Mutating an antibody against a bacterial DUF1493 family protein

The target, a DUF1493 family protein: MDIDATVHGLIEKHFWKMDNDTSLSDGDHVVLPEDMNSFLNDYSESLNVYIESFNFRRYFPNTGIWVLPNAILPEYLKTDHHKPEPLTVQMFIESAKAGRWLYD

The starting antibody Fv (numbered sequentially along each chain, with VH or VL marking its residues and the target's left unmarked): VH: EVQLLESGGGVVQPGGSLRLSCAASGFTFSDYAMNWVRQAPGRGLEWVSAIRAVGGKTYYADSVKGRFTISRDNSKNTLYLQMNSLRAEDTAVYYCAKDNPFFTPYYGLSPMDYWGQGTLVTVSS VL: DIVMTQSPLSLPVTPGEPASISCRSSQSVRNFFLPPLADWYLQKPGQSPQLLIYLNFFRASGVPDRFSGSGSGTDFTLKISRVEAEDVGVYYCMQKQNRKATFGQGTRLEIK

Co-folded model of the target and the binder:
């Protein structure tokens, strides 16, 4: 199995053609969280990668989505105040080679 | 203020085609995902199809996939449903419904906060 | 695909009494950013559906505070603390997964 080619095939299937150093969470190629969710499920199944430790909000913080203040919202709806950490195609390639998510 | 008006329903024979329209006003149409939901006589609600604002991606219930095509024309504030290869079980009132403005495409969980009055499609020989 | 199962399907209620409607989701594809959430709709006789509750808990604009919702895991509940005559209709729970929505079969609330 060519892991690099398979990851790029999944990226094109769910998004568009990207280079290894392209980030999906910041920069010019930011993807939608719902499409990222579909990609993550397909990636885990197709490449048999254990991704239970994947921290979604590190890369796709909840920003400016709710009209209500954080104090009265459940945790999963609270607005985050940190910047997205970069999430690159290379990170998915390396995690697939390892068989598990490597970045916390 | 928000208004959704379905049209294009009617009586058609099995195997026939119809195109439904939903004219929208009172909101910035291009910013919101739109849905078709149907209700067969005496039955419950069945979601049919959706089209999101960002990227124009489309989604279909398994019962209509391959036969129905959802589309939108943002310049006309109009949602469409092209229905081909119609069957008796497609007989229903068809509603268009708008997603809530406070839920972005990021989450895909927007409730349908405004509904039209529906248009009746009858498939009968 | 999700199956949403409502209980009860028929709910005769004396005015002023509480009412409770349950909904259960069969399962879903993993969502990495949100737990399972349900919305609730009311269809009054001869009318289009209207949104009552979204994301388990939040009342839509104009919905009286006698309506409340809750959820835990795949189990969701709509409560009416004191049923009034205008509450008659069919109540539907709904859940979306990847933009695909699934409605429960409906609960018909009637005044007895």
């Amino acid at each position: 199995m060519d892991i690099d080619a398979t990851v790029h095939g999944l990226i094109e299937k769910h998004f568009w053609k990207m280079d290894n150093d392209t980030s999906l969470s910041d920069g010019d190629h930011v993807v939608l969280p719902e499409d990222m969710n579909s990609f993550l499920n397909d990636y885990s199944e197709s490449l048999n990668v254990y991704i239970e430790s994947f921290n979604f909000r590190r890369y796709f913080p909840n920003t400016g989505i709710w009209v209500l203040p954080n104090a009265i919202l459940p945790e999963y709806l609270k607005t985050d105040h940190h910047k997205p950490e970069p999430l690159t195609v290379q990170m998915f390639i390396e995690s697939a080679k390892a068989g598990r998510w490597l970045y916390d | 203020e928000v208004q959704l008006l379905e049209s294009g329903g009617g009586v058609v024979q099995p195997g026939g085609s119809l195109r439904l329209s939903c004219a929208a006003s009172g909101f910035t149409f291009s910013d919101y995902a739109m849905n078709w939901v149907r209700q067969a006589p005496g039955r419950g609600l069945e979601w049919v199809s959706a089209i999101r604002a960002v990227g124009g991606k489309t989604y279909y219930a398994d019962s209509v996939k391959g036969r129905f095509t959802i589309s939108r024309d943002n310049s006309k504030n109009t949602l469409y449903l092209q229905m081909n290869s119609l069957r008796a079980e497609d007989t229903a009132v068809y509603y268009c419904a708008k997603d809530n403005p406070f839920f972005t495409p990021y989450y895909g969980l927007s409730p349908m906060d405004y509904w039209g009055q529906g248009t009746l499609v009858t498939v009968s020989s | 695909d999700i199956v949403m199962t409502q209980s009860p399907l028929s709910l005769p209620v004396t005015p002023g009494e509480p009412a409770s409607i349950s909904c259960r989701s069969s399962q879903s594809v993993r969502n990495f950013f949100l737990p399972p959430l349900a919305d609730w709709y009311l269809q009054k006789p001869g009318q289009s559906p209207q949104l009552l509750i979204y994301l388990n808990f939040f009342r839509a604009s104009g919905v009286p505070d006698r309506f409340s919702g809750s959820g835990s895991g795949t189990d969701f509940t709509l409560k009416i603390s004191r049923v009034e005559a205008e509450d008659v209709g069919v109540y539907y729970c709904m859940q979306k997964q990847n933009r695909k929505a699934t409605f429960g079969q409906g609960t018909r609330l009637e005044i007895k």

Every structure here is predicted, and every outcome is inferred from those predictions rather than measured.

Problem 1. VH R52 in CDR-H2 forms salt bridges with the target's E34 and D35, VH F103 in CDR-H3 packs against W66, and VL F58 in CDR-L2 against L73 and L77. How does VH R52→F + VH F103→M + VL F58→W fare?

Solution. It underperforms the starting design in silico and is dropped. No reliable pose emerges. Removing a positive charge beside two carboxylates is a plausible cost, though any of the three mutations could contribute.

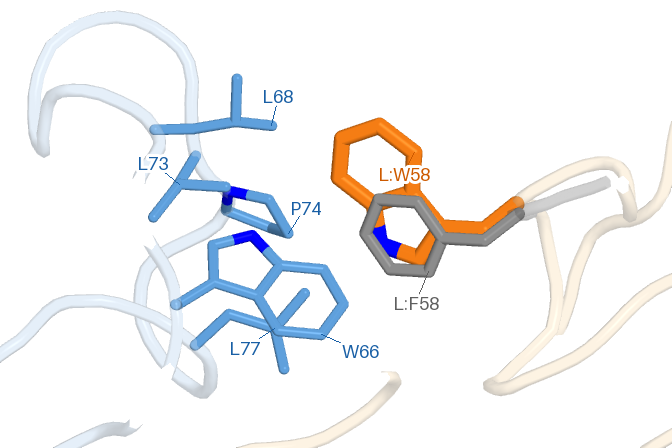
VL F58→W near the target's W66, L73 and L77, with the old side chain gray, the new one orange and target residues blue. These views use one predicted model apiece and draw its polar contacts as dashes; a bond that most other predictions lack is treated as absent in the text.

Problem 2. VH F102 grazes I65 and W66. VL R30 in CDR-L1 pairs with E52, while its backbone hydrogen-bonds to N37 and N41. What comes of VH F102→K + VL R30→W?

Solution. This pair underperforms by far and is discarded. Its pose is uncertain, but tryptophan cannot keep the salt bridge, and lysine probably suits its greasy neighbours poorly.

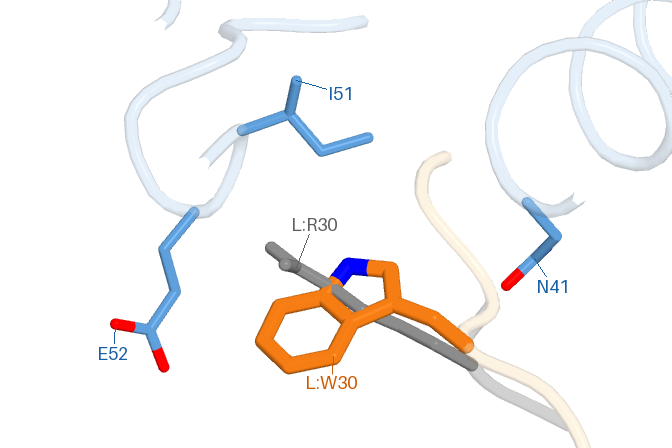
VL R30→W with the target's N41, I51 and E52.

Problem 3. VH N100 has no consistent target contact, and VL F58 rests on L73 and L77. What does VH N100→T + VL F58→I do?

Solution. It outperforms the start in silico and becomes the best design so far. VH T100 also stays off the target. VL I58 packs against L68, and neighbouring VL F57 gains P74 and L77, while VL L55 loses L77. The smaller hydrophobe may let CDR-L2 settle differently, though its effect is not isolated.

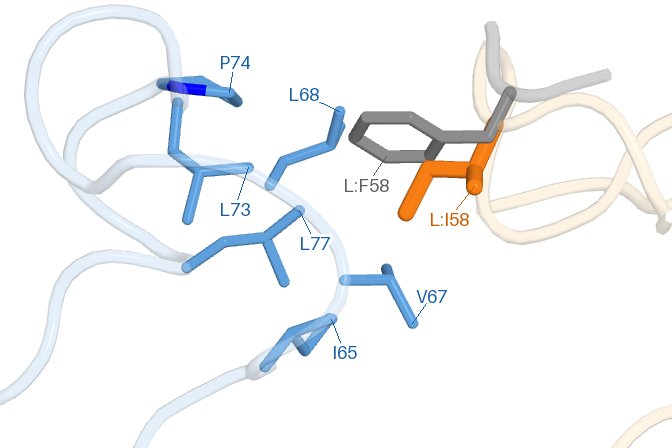
VL F58→I among the target's V67, L68, L73 and L77.

Problem 4. VH F103 touches W66, and VH P105 touches P33 and N62. VL F32 packs against L40, I51 and F56, with a backbone hydrogen bond to N37. How does VH F103→W + VH P105→V + VL F32→L compare?

Solution. It underperforms the round 3 design, which stays. VH W103 keeps W66 and VH V105 keeps N62, but VL L32 only brushes I51, and VL R30 loses its bonds to N41 and E52. Leucine may fill the hydrophobic pocket too poorly to anchor CDR-L1.

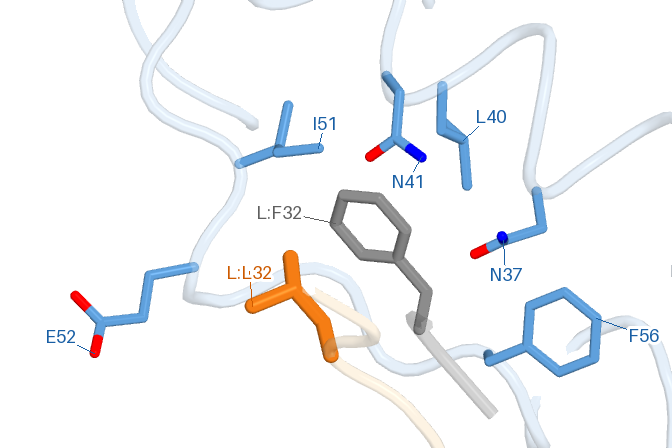
VL F32→L with the target's L40, I51 and F56.

Problem 5. VH Y106 now packs against I65 and L77 and hydrogen-bonds to N62 and the Y76 backbone. With VH F103 on W66 and VL F32 in its pocket, what follows from VH F103→L + VH Y106→V + VL F32→Q?

Solution. The variant underperforms and is set aside. Both new VH side chains make only glancing contact, and VL Q32 trades pocket packing for a hydrogen bond to N41. Salt bridges to D35 and E52 also vanish. One polar bond probably cannot repay so much lost packing.

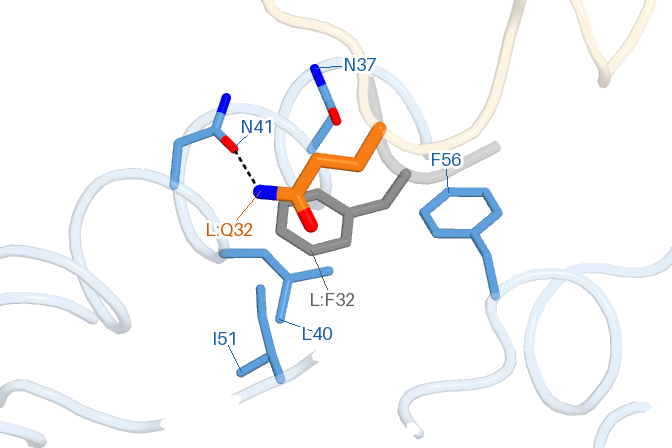
VL F32→Q with the target's N41, L40, I51 and F56.

Problem 6. VL V29 skims N41, and VL I58 lies against L68. What is the effect of VL V29→S + VL I58→T?

Solution. The round 3 design stays, as this one underperforms in silico. Neither new residue holds a target contact. Threonine is branched like isoleucine, but likely too short and polar for L68.

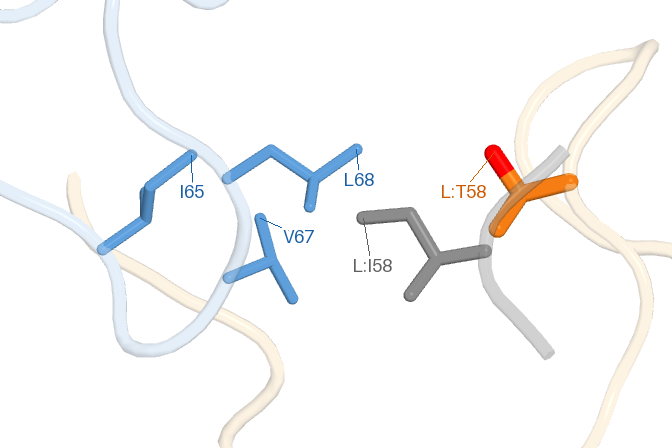
VL I58→T near the target's I65, V67 and L68.

Problem 7. VH G55 has no regular contact, VH Y106 engages N62, I65, Y76 and L77, and VL F33 packs against P33, N37 and F56. Where does VH G55→Y + VH Y106→R + VL F33→H land?

Solution. It outperforms the best design so far and replaces it. VL H33 packs against F56 and R57 and hydrogen-bonds to N62, which VH Y107 now also bonds. VH R106 just reaches P33, VH Y55 has no settled contact, and VH K57 loses its salt bridge to D35. Histidine's combination of a flat ring and polar nitrogens may suit this mixed surface, but the credit belongs to the trio.

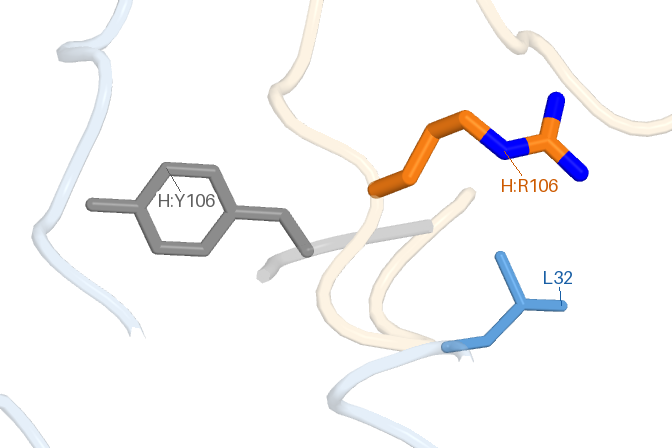
VH Y106→R near the target's L32, with the old binder laid onto the new pose.

Problem 8. VL L55 lightly touches I65, and VL N98 in CDR-L3 hydrogen-bonds to S38. How does VL L55→P + VL N98→L perform?

Solution. It underperforms, so the round 7 design continues. VL P55 grazes L77, and VL L98 rests on S38 without the hydrogen bond. Losing that bond, or constraining CDR-L2 with proline, could be responsible.

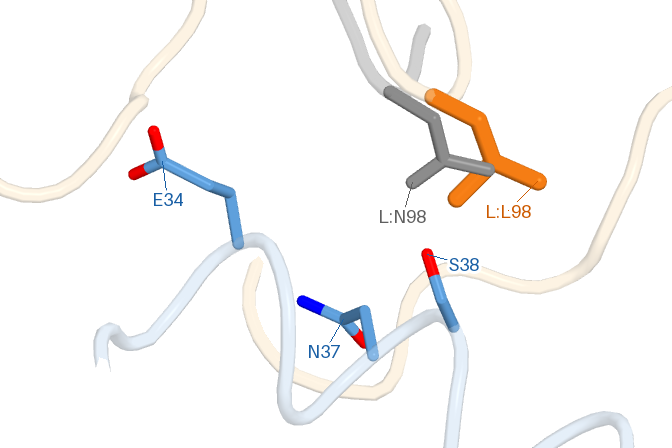
VL N98→L with the target's E34, N37 and S38.

Problem 9. In CDR-H3, VH F102 brushes W66 and VH T104 has no lasting contact. What happens with VH F102→L + VH T104→G?

Solution. The pair outperforms in silico and joins the best design so far. The mutated residues themselves touch little, but VH F103 between them gains packing on G64 and a backbone hydrogen bond to T63. VL F32 gains contact with F56, while VH Y107 loses N62. Less bulk and glycine's flexibility may let CDR-H3 fit the target's loop.

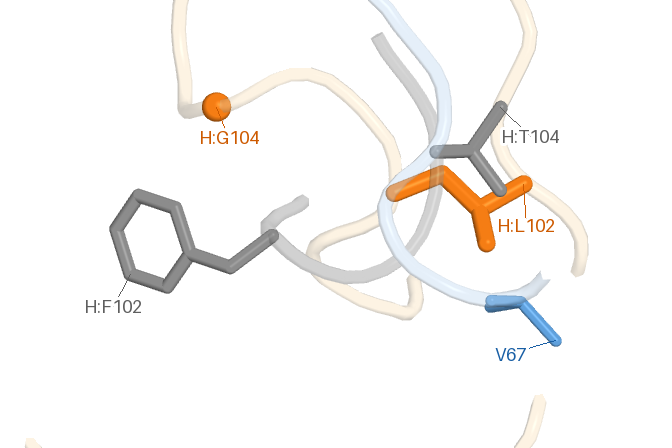
VH F102→L + VH T104→G near the target's V67, with the old binder laid onto the new pose.

Problem 10. VL R30 bonds to N37, N41 and E52, and VL F57 covers P74 and L77. What does VL R30→K + VL F57→V yield?

Solution. It underperforms the round 9 design and is dropped. VL K30 keeps the backbone bonds but not the salt bridge, and VL V57 loses contact. Charge alone seems insufficient to hold E52, and valine is probably too short.

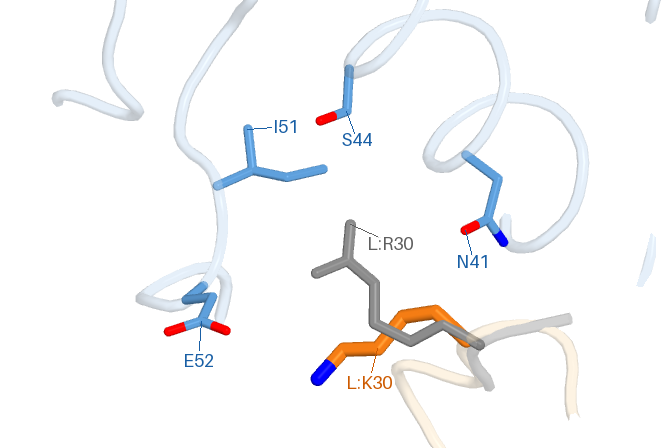
VL R30→K with the target's N41, S44, I51 and E52.

Problem 11. VL N31 grazes N37, and VL F32 sits against L40, I51 and F56. How does VL N31→Y + VL F32→Y do?

Solution. By a wide margin, it underperforms and is rejected. VL Y31 packs against E34 and N37, and VL Y32 keeps the pocket and hydrogen-bonds to N41. However, the backbone bonds from VL R30 and position 32 disappear, as does a contact VH Y55 had by now made with L32. The added bulk may push CDR-L1 out of register.

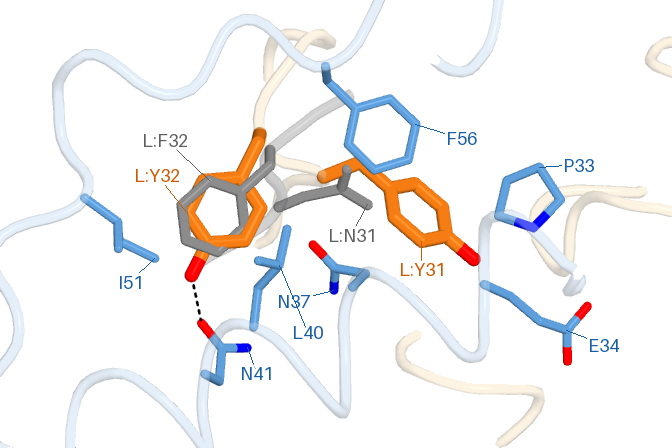
VL N31→Y + VL F32→Y with the target's E34, N37, N41 and F56.

Problem 12. VH R106 now lies against V30, VL H33 engages F56, R57 and N62, and VL P35 touches Y76. What results from VH R106→G + VL H33→F + VL P35→K?

Solution. The round 9 design stands, since this underperforms heavily in silico. VH G106 makes a backbone hydrogen bond with E34, VL F33 returns to P33, N37 and F56, and VL K35 keeps Y76. Losing the N62 bond or proline's rigidity may matter, but the mutations cannot be separated.

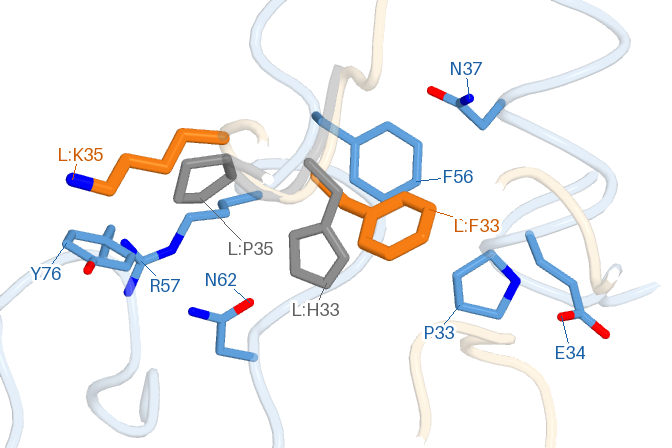
VL H33→F + VL P35→K with the target's F56, R57, N62 and Y76.

Problem 13. VL L37 packs against Y76, and VL N98 now only skims S38. How does VL L37→V + VL N98→L compare?

Solution. It underperforms sharply and is not kept. VL V37 retains Y76 and VL L98 meets N37, but the backbone bonds from VL R30 to N37 and VH F103 to T63 are lost. As in round 8, leucine may be a poor match for this polar helix face.

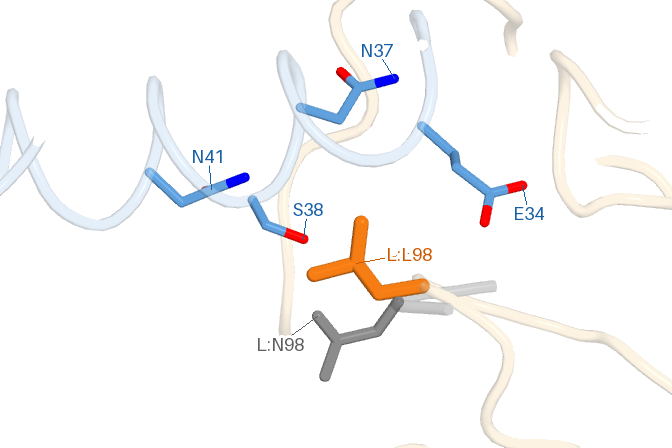
VL N98→L with the target's N37, S38 and N41.

Problem 14. VL N31 brushes N37, VL F57 covers P74 and L77, and VL I58 touches V67 and L68. What about VL N31→Y + VL F57→Q + VL I58→W?

Solution. This set underperforms by a large margin and is discarded. VL Y31 packs against N37, VL Q57 loses contact, and VL W58 takes up W66, P74 and L77. Meanwhile VH F103 loses T63 and G64, and VL R30 its bond to N41. The larger rings may shift the binder off those anchors.

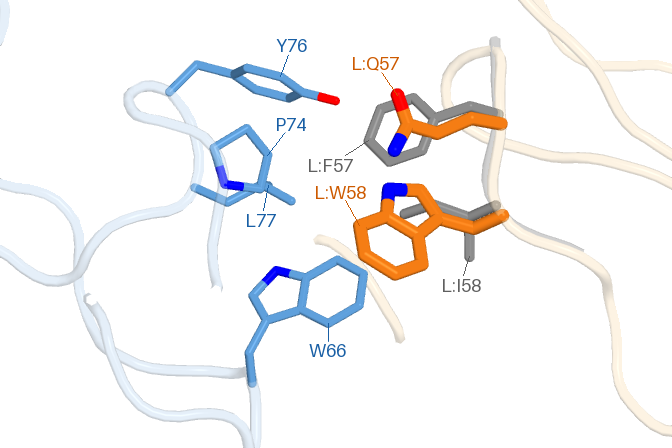
VL F57→Q + VL I58→W near the target's W66, P74 and L77, with the old binder laid onto the new pose.

Problem 15. With VL N31 just touching N37 and VL L37 against Y76, how does VL N31→S + VL L37→I fare?

Solution. In silico it underperforms greatly, leaving the best design so far unchanged. VL S31 still grazes N37, VL I37 loses Y76, and VH V54 and VH Y55 lose L32. The contacts do not fully explain so large a drop from such mild mutations.

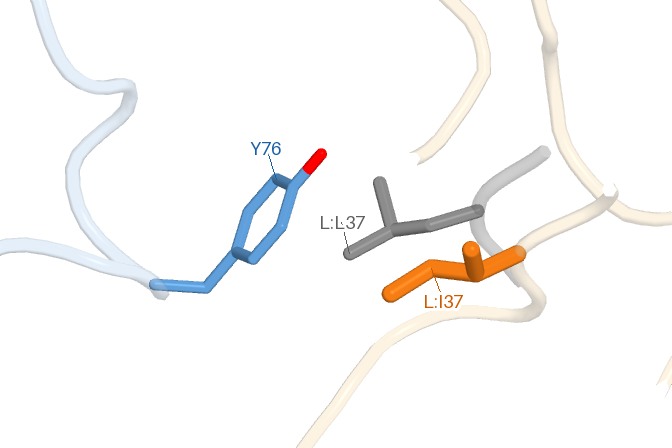
VL L37→I beside the target's Y76.

Problem 16. VL R30 pairs with E52, and VL F57 rests on P74 and L77. What does VL R30→E + VL F57→Y bring?

Solution. It underperforms by far and is dropped. VL E30 keeps only the backbone bond to N41, and VL Y57 merely brushes Y76. Glutamate likely repels E52, and tyrosine's hydroxyl may suit the nonpolar patch poorly.

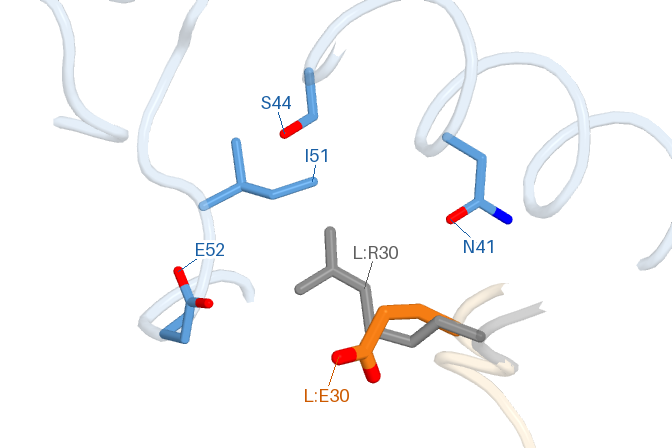
VL R30→E with the target's N41, S44, I51 and E52.

Problem 17. VH Y55 now packs against W16 and L32 and hydrogen-bonds to the V30 backbone. VL F32 fills its pocket and bonds to N37 through its backbone. What follows from VH Y55→F + VL F32→P?

Solution. The variant underperforms markedly and is rejected, with no dependable pose. Phenylalanine lacks tyrosine's hydroxyl, and proline has neither an aromatic ring nor a backbone NH, so both sites plausibly suffer.

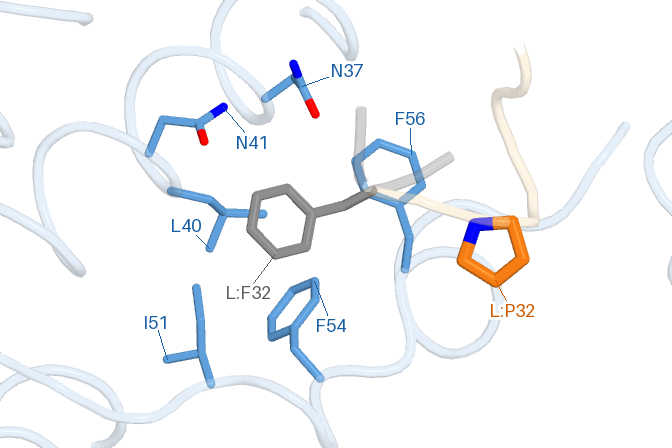
VL F32→P with the target's N37, L40, I51 and F56, the variant laid onto the earlier design's pose.

The best design overall comes from round 9. It far outperforms the start in silico, with a confidently predicted interface, and carries VH G55→Y + VH N100→T + VH F102→L + VH T104→G + VH Y106→R + VL F33→H + VL F58→I.

Its sequence: VH: EVQLLESGGGVVQPGGSLRLSCAASGFTFSDYAMNWVRQAPGRGLEWVSAIRAVYGKTYYADSVKGRFTISRDNSKNTLYLQMNSLRAEDTAVYYCAKDTPLFGPRYGLSPMDYWGQGTLVTVSS VL: DIVMTQSPLSLPVTPGEPASISCRSSQSVRNFHLPPLADWYLQKPGQSPQLLIYLNFIRASGVPDRFSGSGSGTDFTLKISRVEAEDVGVYYCMQKQNRKATFGQGTRLEIK

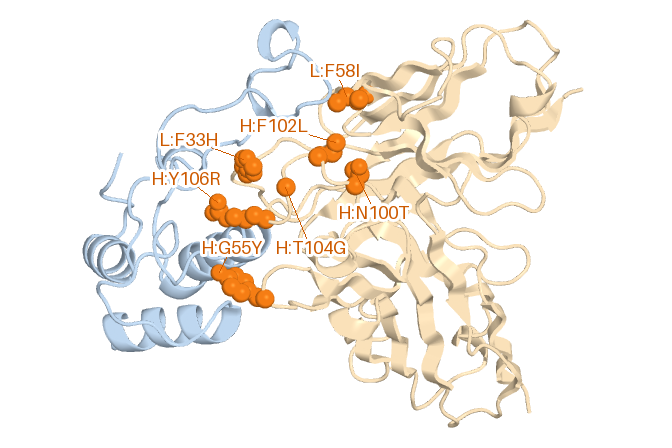
The final complex, with the target pale blue, the binder pale orange and side chains that differ from the start as orange spheres.

The predictions favor a binder anchored by CDR-L1, with arginine at VL 30 for the target's E52, phenylalanine at VL 32 for L40, I51 and F56, and intact backbone bonds to N37 and N41. VL H33 offers a polar ring to F56, R57 and N62, while VL L34, VL P35 and VL L37 cover Y76.

The target's hydrophobic stretch from I65 to L77 is best met in these models by VL F57, the smaller VL I58, and VH F103 flanked by leucine and glycine. Acidic E34 and D35 pair with the positive VH R52, VH K57 and VL R99, and VH Y55 supplies a ring for W16 and L32 and a hydroxyl for V30.

Because mutations came in groups, the warnings apply to combinations. The predictions disfavor those that remove these charges, replace VL F32 or VL F57, enlarge VL 31 or VL 58, or put leucine at VL 98. New side-chain contacts do not appear to repay the loss of backbone hydrogen bonds.